# Swapping side chains on a minibinder for a Rhizophagus protein

The target is a ubiquitin-like domain-containing protein from the fungus Rhizophagus, possibly just one domain of it. Its site is a largely hydrophobic patch of strands, bordered by loops and a helical stretch.

Target sequence: MDDNNITINCLIIPIGKLMNIPCIKVMQSITIGRSRGYSELKTAIQSRLGVPFNQIPLKICIIQVGSTIEREMDMHEDFIDIFDEEPKAEHFHFTVYPK

Starting minibinder, 94 residues: GKEEIIKEIKDRIKELEGIEGDEKVKEAVKEAKKLLNKMLEVLKKPKEERDLKILIDALRKFLSKFKHSKQEASQKILERVHEILVLVFAFIES

Predicted starting complex, target first:
Amino acid sequence: MDDNNITINCLIIPIGKLMNIPCIKVMQSITIGRSRGYSELKTAIQSRLGVPFNQIPLKICIIQVGSTIEREMDMHEDFIDIFDEEPKAEHFHFTVYPK
Amino acid sequence: GKEEIIKEIKDRIKELEGIEGDEKVKEAVKEAKKLLNKMLEVLKKPKEERDLKILIDALRKFLSKFKHSKQEASQKILERVHEILVLVFAFIES
Repeated sequence: MDDNNITINCLIIPIGKLMNIPCIKVMQSITIGRSRGYSELKTAIQSRLGVPFNQIPLKICIIQVGSTIEREMDMHEDFIDIFDEEPKAEHFHFTVYPK
Repeated sequence: GKEEIIKEIKDRIKELEGIEGDEKVKEAVKEAKKLLNKMLEVLKKPKEERDLKILIDALRKFLSKFKHSKQEASQKILERVHEILVLVFAFIES
């Protein structure tokens, strides 16, 4: 019973410096504290990507539910600010680009 | 260049049409073909009109369907589509 965690699905876009990431790493499902935000998400994604991709600067965008519209995640936002309800497991919630 | 990538996409579509499997594999083939055809549509546009967002949206749709299938055939489809997607992204960014 841990209501402080959420599970979010990130789509890692294999362009530029990320073009050689293995196919298996394009989809990242991350369970993380709800009070966490940009910095912790970036670190988690970098850890999942591993060497040599883990030092590539990232741009993290929030995917608007029911839409193709994205906006860049603010470095001061936490997941409480972003999600009014539990994110649905069948959706992607973030798109990650090399910066 | 562009012509080589277009040939690769068309060859991959033909390859996918030969794949047999259950309903989940058939759905994966159908979605993969949609993504590959979207790549062709984008590549036909002038460089300034090649919108990666269209391909990223198509990729999201494809991957959402794929998450429900763990079969070897579905994984091979994903890898074959990924190989082409990387080439297309690299070309559009160049």

All structures and binding outcomes here come from computational prediction, not measurement. Each step modifies the best design so far, called the reference.

## L52I, R60I and K61T

What do three swaps in binder helix 3 do? Leu52 and Lys61 have no stable contacts, while Arg60 lies against the target's Leu11, Ile63 and Phe92, salt-bridges Glu70 and hydrogen-bonds to Thr95.

The variant scores far above the start and becomes the reference. Ile52 reaches the target's Ile15, Ile60 meets its Thr68 and Thr95, and Thr61 grazes its Thr68. Binder Lys53 now engages the target's Glu70 and Thr68 backbone, perhaps compensating for the arginine. No single swap can be credited.

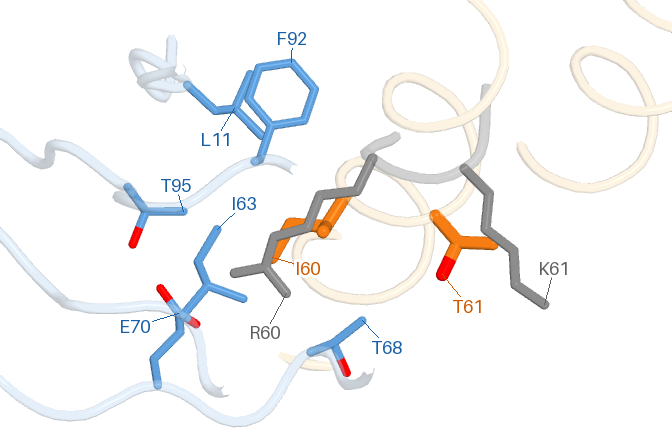
R60I and K61T near target Leu11, Thr68, Glu70 and Thr95, with old side chains gray, new ones orange and target residues blue. Throughout, dashed lines are the polar contacts of just the one model drawn; some don't hold up in repeat predictions, and the text doesn't count them.

## L63M, H82R and F89W

How do longer or larger side chains fare? Leu63 touches the target's Leu11, Met27 and Phe92; His82 its Pro14, Cys23 and Ile21 backbone; Phe89 its Ile13, Pro14 and Ile15.

The combination is predicted to impair binding severely. Met63 keeps the same partners and Arg82 moves its hydrogen bond to the target's Met19 backbone, but Trp89 retains only target Ile15. Binder Ile56 and Val86 also lose contacts with that loop, suggesting a poorer fit there.

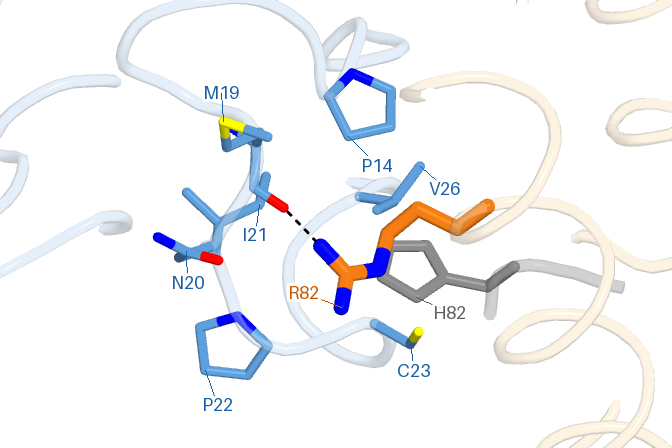
H82R beside target Pro14, Met19, Ile21 and Cys23.

## E93K

What if Glu93 reverses its charge? At the end of binder helix 4, it rests on the target's Ile15 and hydrogen-bonds to the Gly16 backbone.

This swap scores far below the reference, and the binder cannot be placed reliably. Glutamate probably accepts a backbone hydrogen bond that lysine's side chain cannot.

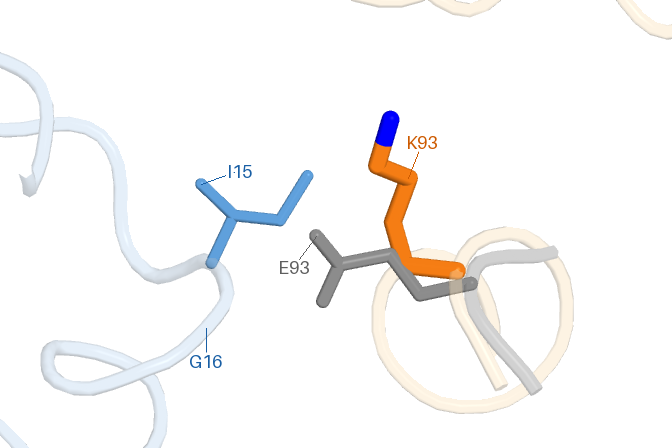
E93K overlaid on the reference pose, beside target Ile15 and Gly16.

## K67R

Does the kind of positive side chain matter at Lys67? This binder loop residue contacts the target's Met27, Glu90, His91 and Phe92 and bonds to the Ala89 backbone.

Arginine is predicted to be tolerated, with no real gain, so the reference stays. It keeps target Ala89 and Phe92 and trades the others for Asn9, apparently an even exchange.

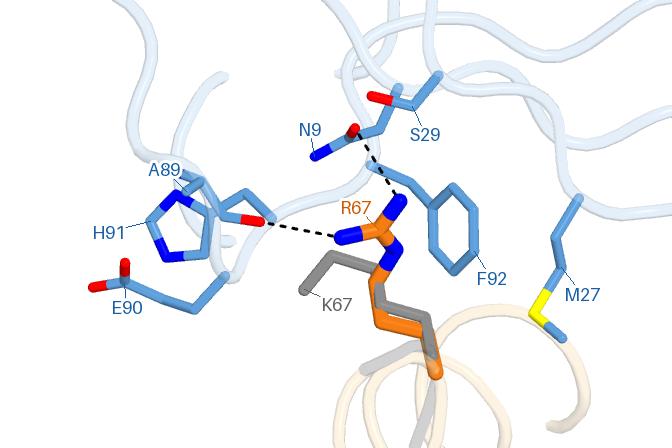
K67R among target Asn9, Ala89 and Phe92.

## K53H

Can histidine stand in for Lys53 in helix 3? The lysine salt-bridges the target's Glu70 and hydrogen-bonds to its Thr68 backbone.

The swap is predicted to destabilize the complex greatly. His53 holds no lasting contact, and binder Phe89 loses target Ile13. Histidine is probably too short and too rarely charged for this job.

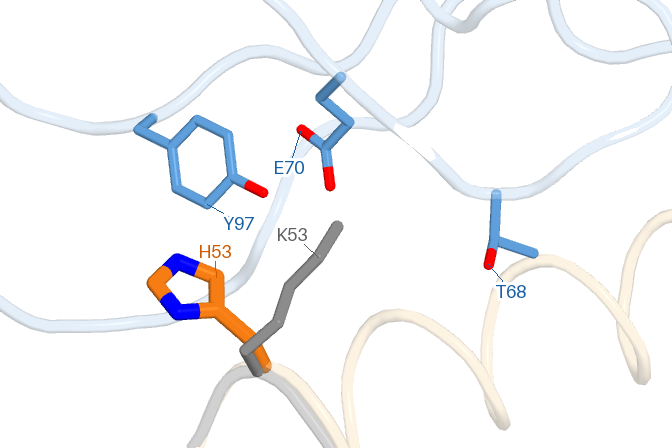
K53H with target Thr68, Glu70 and Tyr97.

## I56W

What does tryptophan do in place of Ile56, which sits in helix 3 against the target's Ile13 and Tyr97?

It is predicted to be highly damaging, and no reliable binding arrangement emerges. The double ring may be too bulky for the space between those residues.

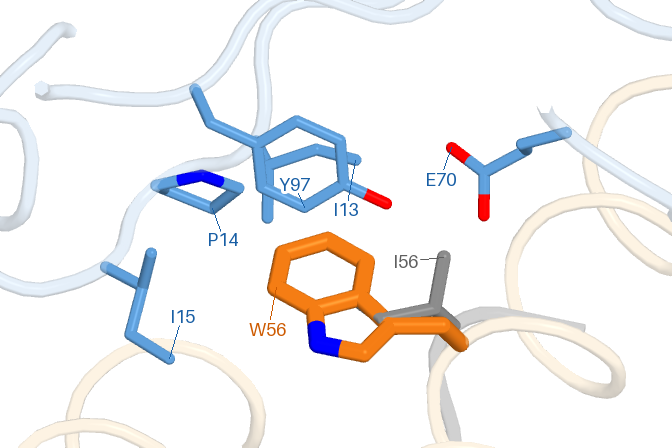
I56W overlaid on the reference pose, near target Ile13 and Tyr97.

## L63I

Does moving a methyl group matter? Binder Leu63, in helix 3, nestles against the target's Leu11, Met27 and Phe92.

The variant scores far below the reference. Isoleucine keeps all three partners, though binder Lys67 loses target Met27 and binder His82 its bond to target Ile21. Branching nearer the backbone may shift the helix, but the contacts hardly explain so large a drop.

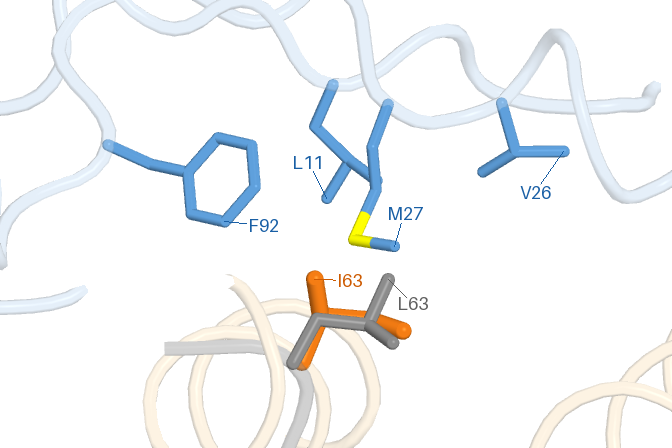
L63I against target Leu11, Met27 and Phe92.

## K67M

What if binder Lys67 gives way to uncharged methionine? The lysine lies along the target's Met27 and the loop from Ala89 to Phe92.

This swap is predicted to improve binding and joins the reference. Met67 contacts the target's Asn9, His91 and Phe92 without the Ala89 bond, while binder Leu63 loses target Leu11. A nonpolar chain is probably easier to bury beside those rings than lysine or arginine.

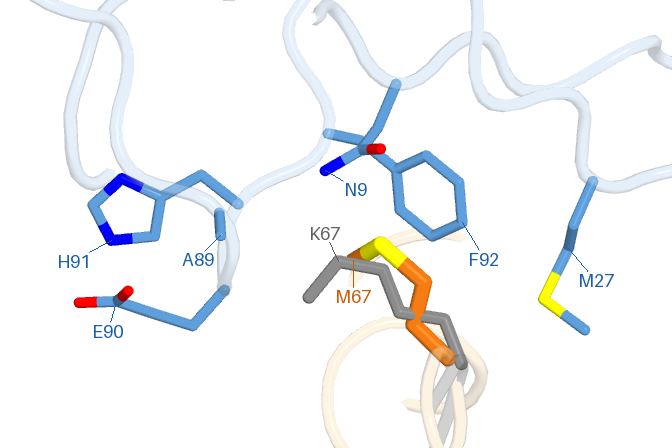
K67M beside target Asn9, His91 and Phe92.

## D57N, L59N and I60R

How does a more polar helix 3 fare? Asp57 hydrogen-bonds to the target's Thr68, near the like-charged Glu70. Leu59 touches target Leu11, and Ile60 touches target Leu11, Thr68 and Thr95.

The variant scores level with the reference and is not kept. Arg60 regains target Ile63, Phe92 and the Glu70 salt bridge, but Asn57 touches target Thr68 without bonding and Asn59 only skims Leu11. Binder Ile52, Lys53 and Glu93 also lose contacts, so gains and losses may cancel.

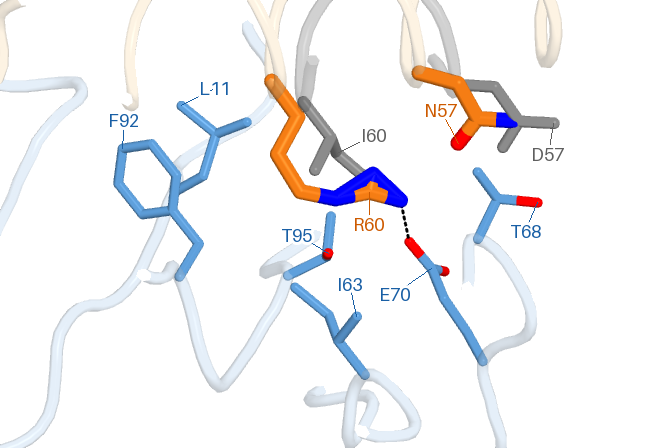
I60R and D57N near target Leu11, Thr68 and Glu70.

## I56V

What happens when binder Ile56, resting on the target's Ile13 and Tyr97, loses one carbon?

Predicted binding is essentially unchanged, and the reference stands. Valine keeps both partners, although binder Asp57 loses its bond to target Thr68. A compact branched side chain seems sufficient.

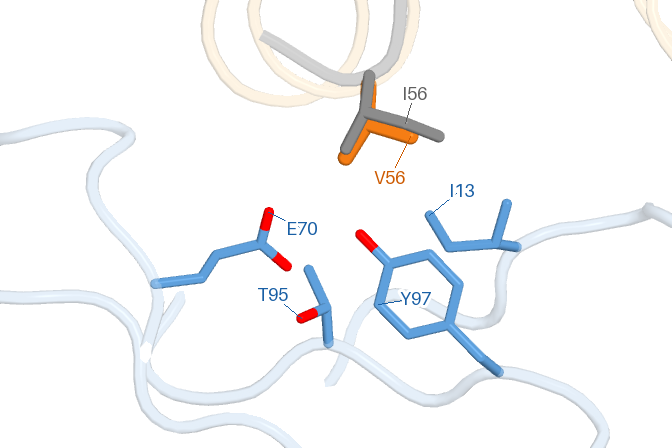
I56V with target Ile13 and Tyr97.

## K53M, I60V and E93L

How does the site take three nonpolar replacements? Lys53 bonds to the target's Thr68 and Glu70, Ile60 touches its Leu11, Thr68 and Thr95, and Glu93 holds its Ile15 and Gly16.

Together they are predicted to be very damaging, leaving the binder's placement uncertain. Losing the polar bonds of Lys53 and Glu93 is a plausible cause, given the single swaps at those positions.

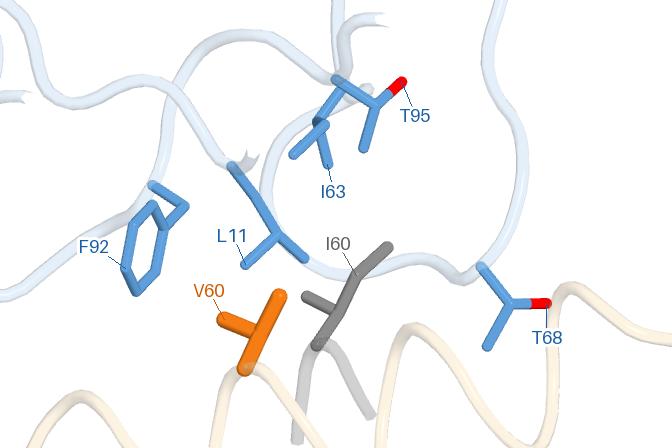
I60V near target Leu11, Thr68 and Thr95.

## I56V, F66Y and F89W

What if I56V comes with two aromatic swaps? Ile56 contacts the target's Ile13 and Tyr97, Phe66 in helix 3 brushes its Met27, and Phe89 in helix 4 covers its Ile13 to Ile15.

This set scores far below the reference. Val56 and Trp89 keep their partners, Tyr66 has no stable contact, and binder Ile60, His82 and Val86 lose interactions. Since I56V alone is tolerated, suspicion falls on the aromatics, with F89W common to this step and an earlier steep drop.

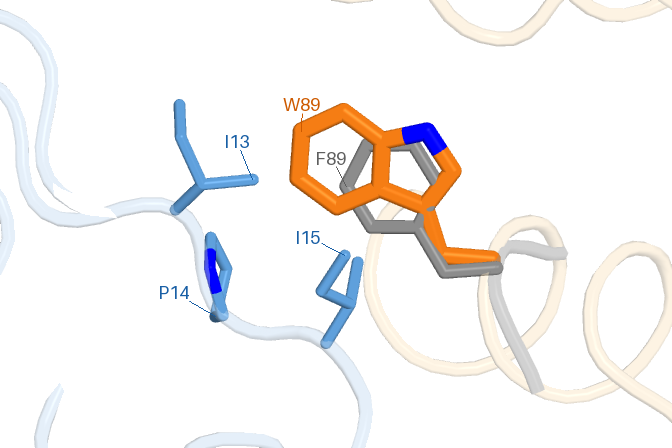
F89W over target Ile13, Pro14 and Ile15.

## L78E

Does a charge suit position 78 in binder helix 4, where leucine only grazes the target's Cys23 and Met27?

Glutamate is predicted to destabilize the complex sharply. It grazes the same pair; binder Asp57 and His82 lose hydrogen bonds, while Leu63 regains target Leu11. An unpaired charge in nonpolar surroundings may be the cost.

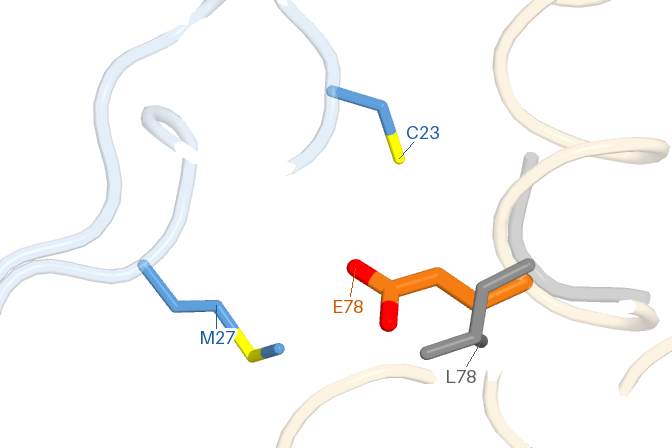
L78E near target Cys23 and Met27.

## S64Q

What does extra reach do for Ser64, a helix 3 residue in glancing contact with the target's Glu90 and Phe92?

The swap scores below the reference. Gln64 lies against the target's His91 and Phe92 and bonds to the latter's backbone, so the contacts do not explain the decline.

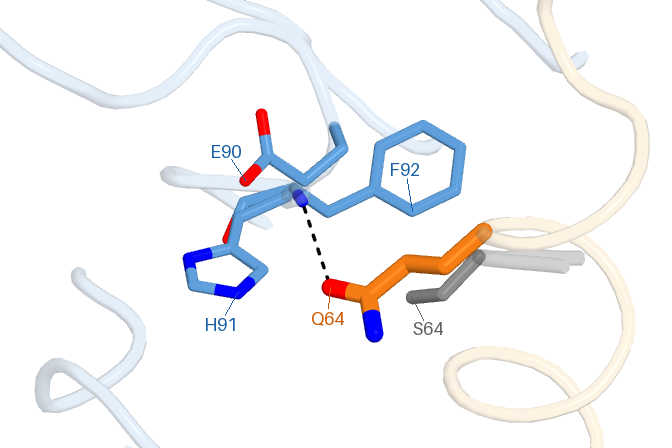
S64Q beside target Glu90, His91 and Phe92.

## P46D, K53R and I60H

How does one loop swap combine with two in helix 3? Binder Pro46 has no regular partner, Lys53 bonds to the target's Thr68 and Glu70, and Ile60 touches its Leu11, Thr68 and Thr95.

The trio is predicted to impair binding greatly. Asp46 stays unengaged, Arg53 keeps lysine's bonds and adds target Tyr97, and His60 meets target Leu11 and Ile63. Binder Ile52 and Asp57 lose interactions, hinting at a shifted helix, but no swap is isolated.

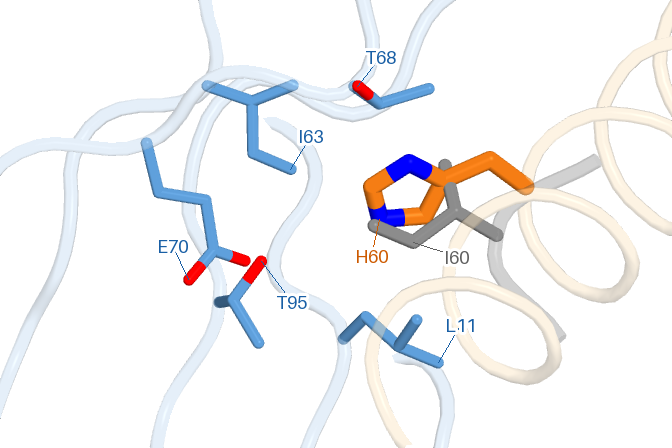
I60H among target Leu11, Ile63, Thr68 and Thr95.

## H82M

Can methionine replace His82 in helix 4? The histidine leans on the target's Pro14 and Cys23 and hydrogen-bonds to the Ile21 backbone.

The swap is predicted to be damaging. Met82 touches only target Val26, and although binder Leu63 regains target Leu11, the ring's packing and hydrogen bond are probably missed.

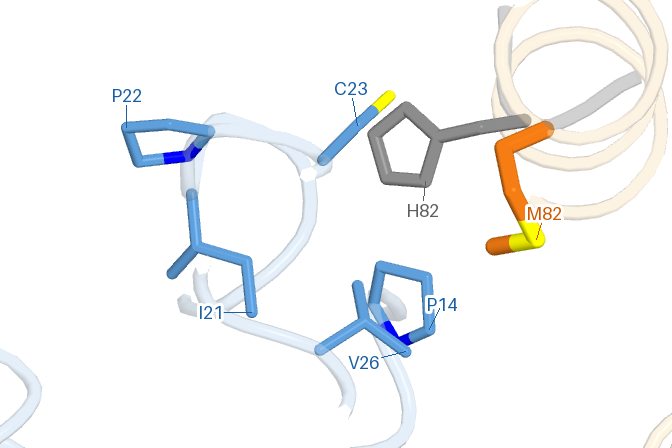
H82M near target Pro14, Ile21, Cys23 and Val26.

## S69D

What does a negative charge do at Ser69, a binder loop residue with no persistent target contact?

It is predicted to be tolerated, without displacing the reference. Asp69 also finds no partner, which likely explains the indifference.

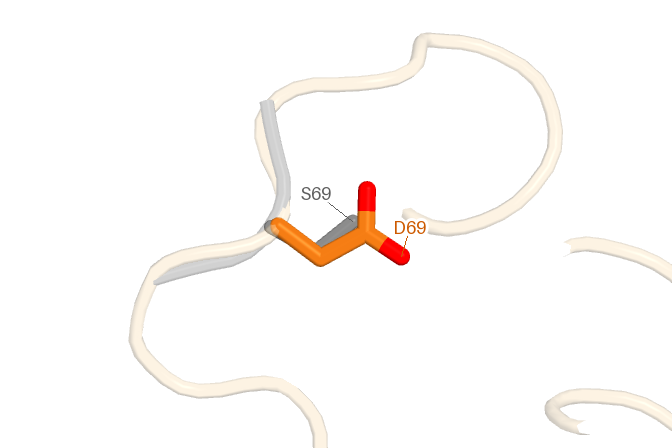
S69D, with no target residue close enough to draw.

## D57N, I60R and H68F

How do D57N and I60R fare alongside a loop swap? Asp57 bonds to the target's Thr68, Ile60 touches its Leu11, Thr68 and Thr95, and His68 bonds to its Ala89 backbone.

The variant scores below the reference. Asn57 still touches target Thr68, Arg60 recovers its starting contacts, and Phe68 turns to target Asn9 and Ser29. The lost His68 bond may contribute, as may binder Lys53 releasing both target Thr68 and Glu70.

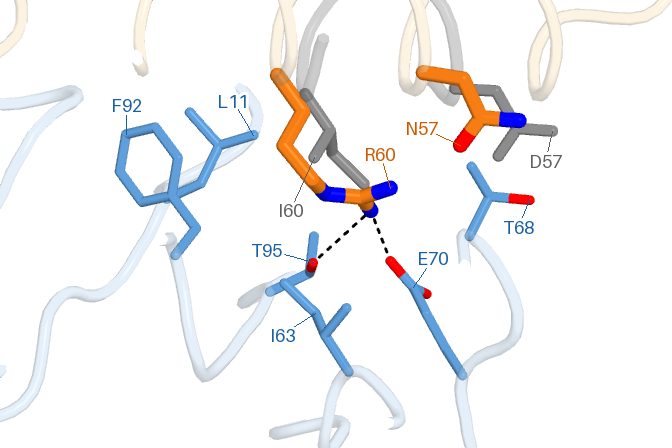
I60R and D57N with target Thr68, Glu70, Phe92 and Thr95.

## The design with L52I, R60I, K61T and K67M

The best design carries these four swaps and scores far above the start, with a confidently predicted interface.

Final sequence: GKEEIIKEIKDRIKELEGIEGDEKVKEAVKEAKKLLNKMLEVLKKPKEERDIKILIDALITFLSKFMHSKQEASQKILERVHEILVLVFAFIES

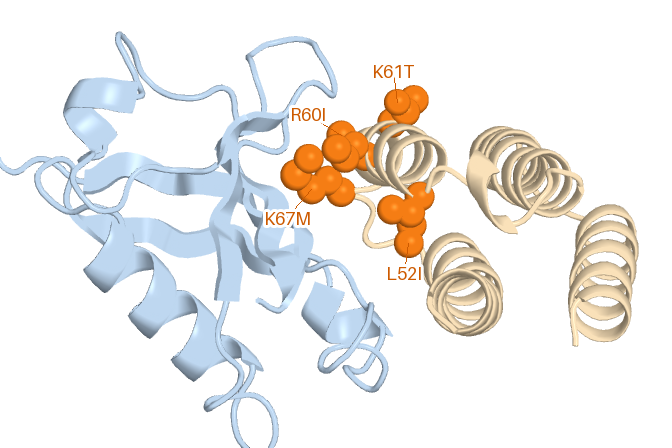
The final complex, with the target pale blue, the binder pale orange and side chains that differ from the start as orange spheres.

## What this target wants

The predictions favor closely fitted hydrophobic side chains on binder helix 3: isoleucine or valine at 56 for the target's Ile13 and Tyr97, and leucine at 63 for its Met27 and Phe92. At loop position 67, methionine is preferred over lysine or arginine. Ile52, Ile60 and Thr61 are supported only as a group. On helix 4, the best design keeps Val86 and Phe89 against the target loop around Pro14.

Around that core, the predictions favor polar anchors: Lys53 for the target's Glu70 and Thr68, His82 for its Ile21 backbone and Glu93 for its Gly16 backbone. They disfavor tryptophan at binder position 56 and possibly 89, isoleucine at 63, glutamine at 64, glutamate at 78, and swaps that give up those anchors.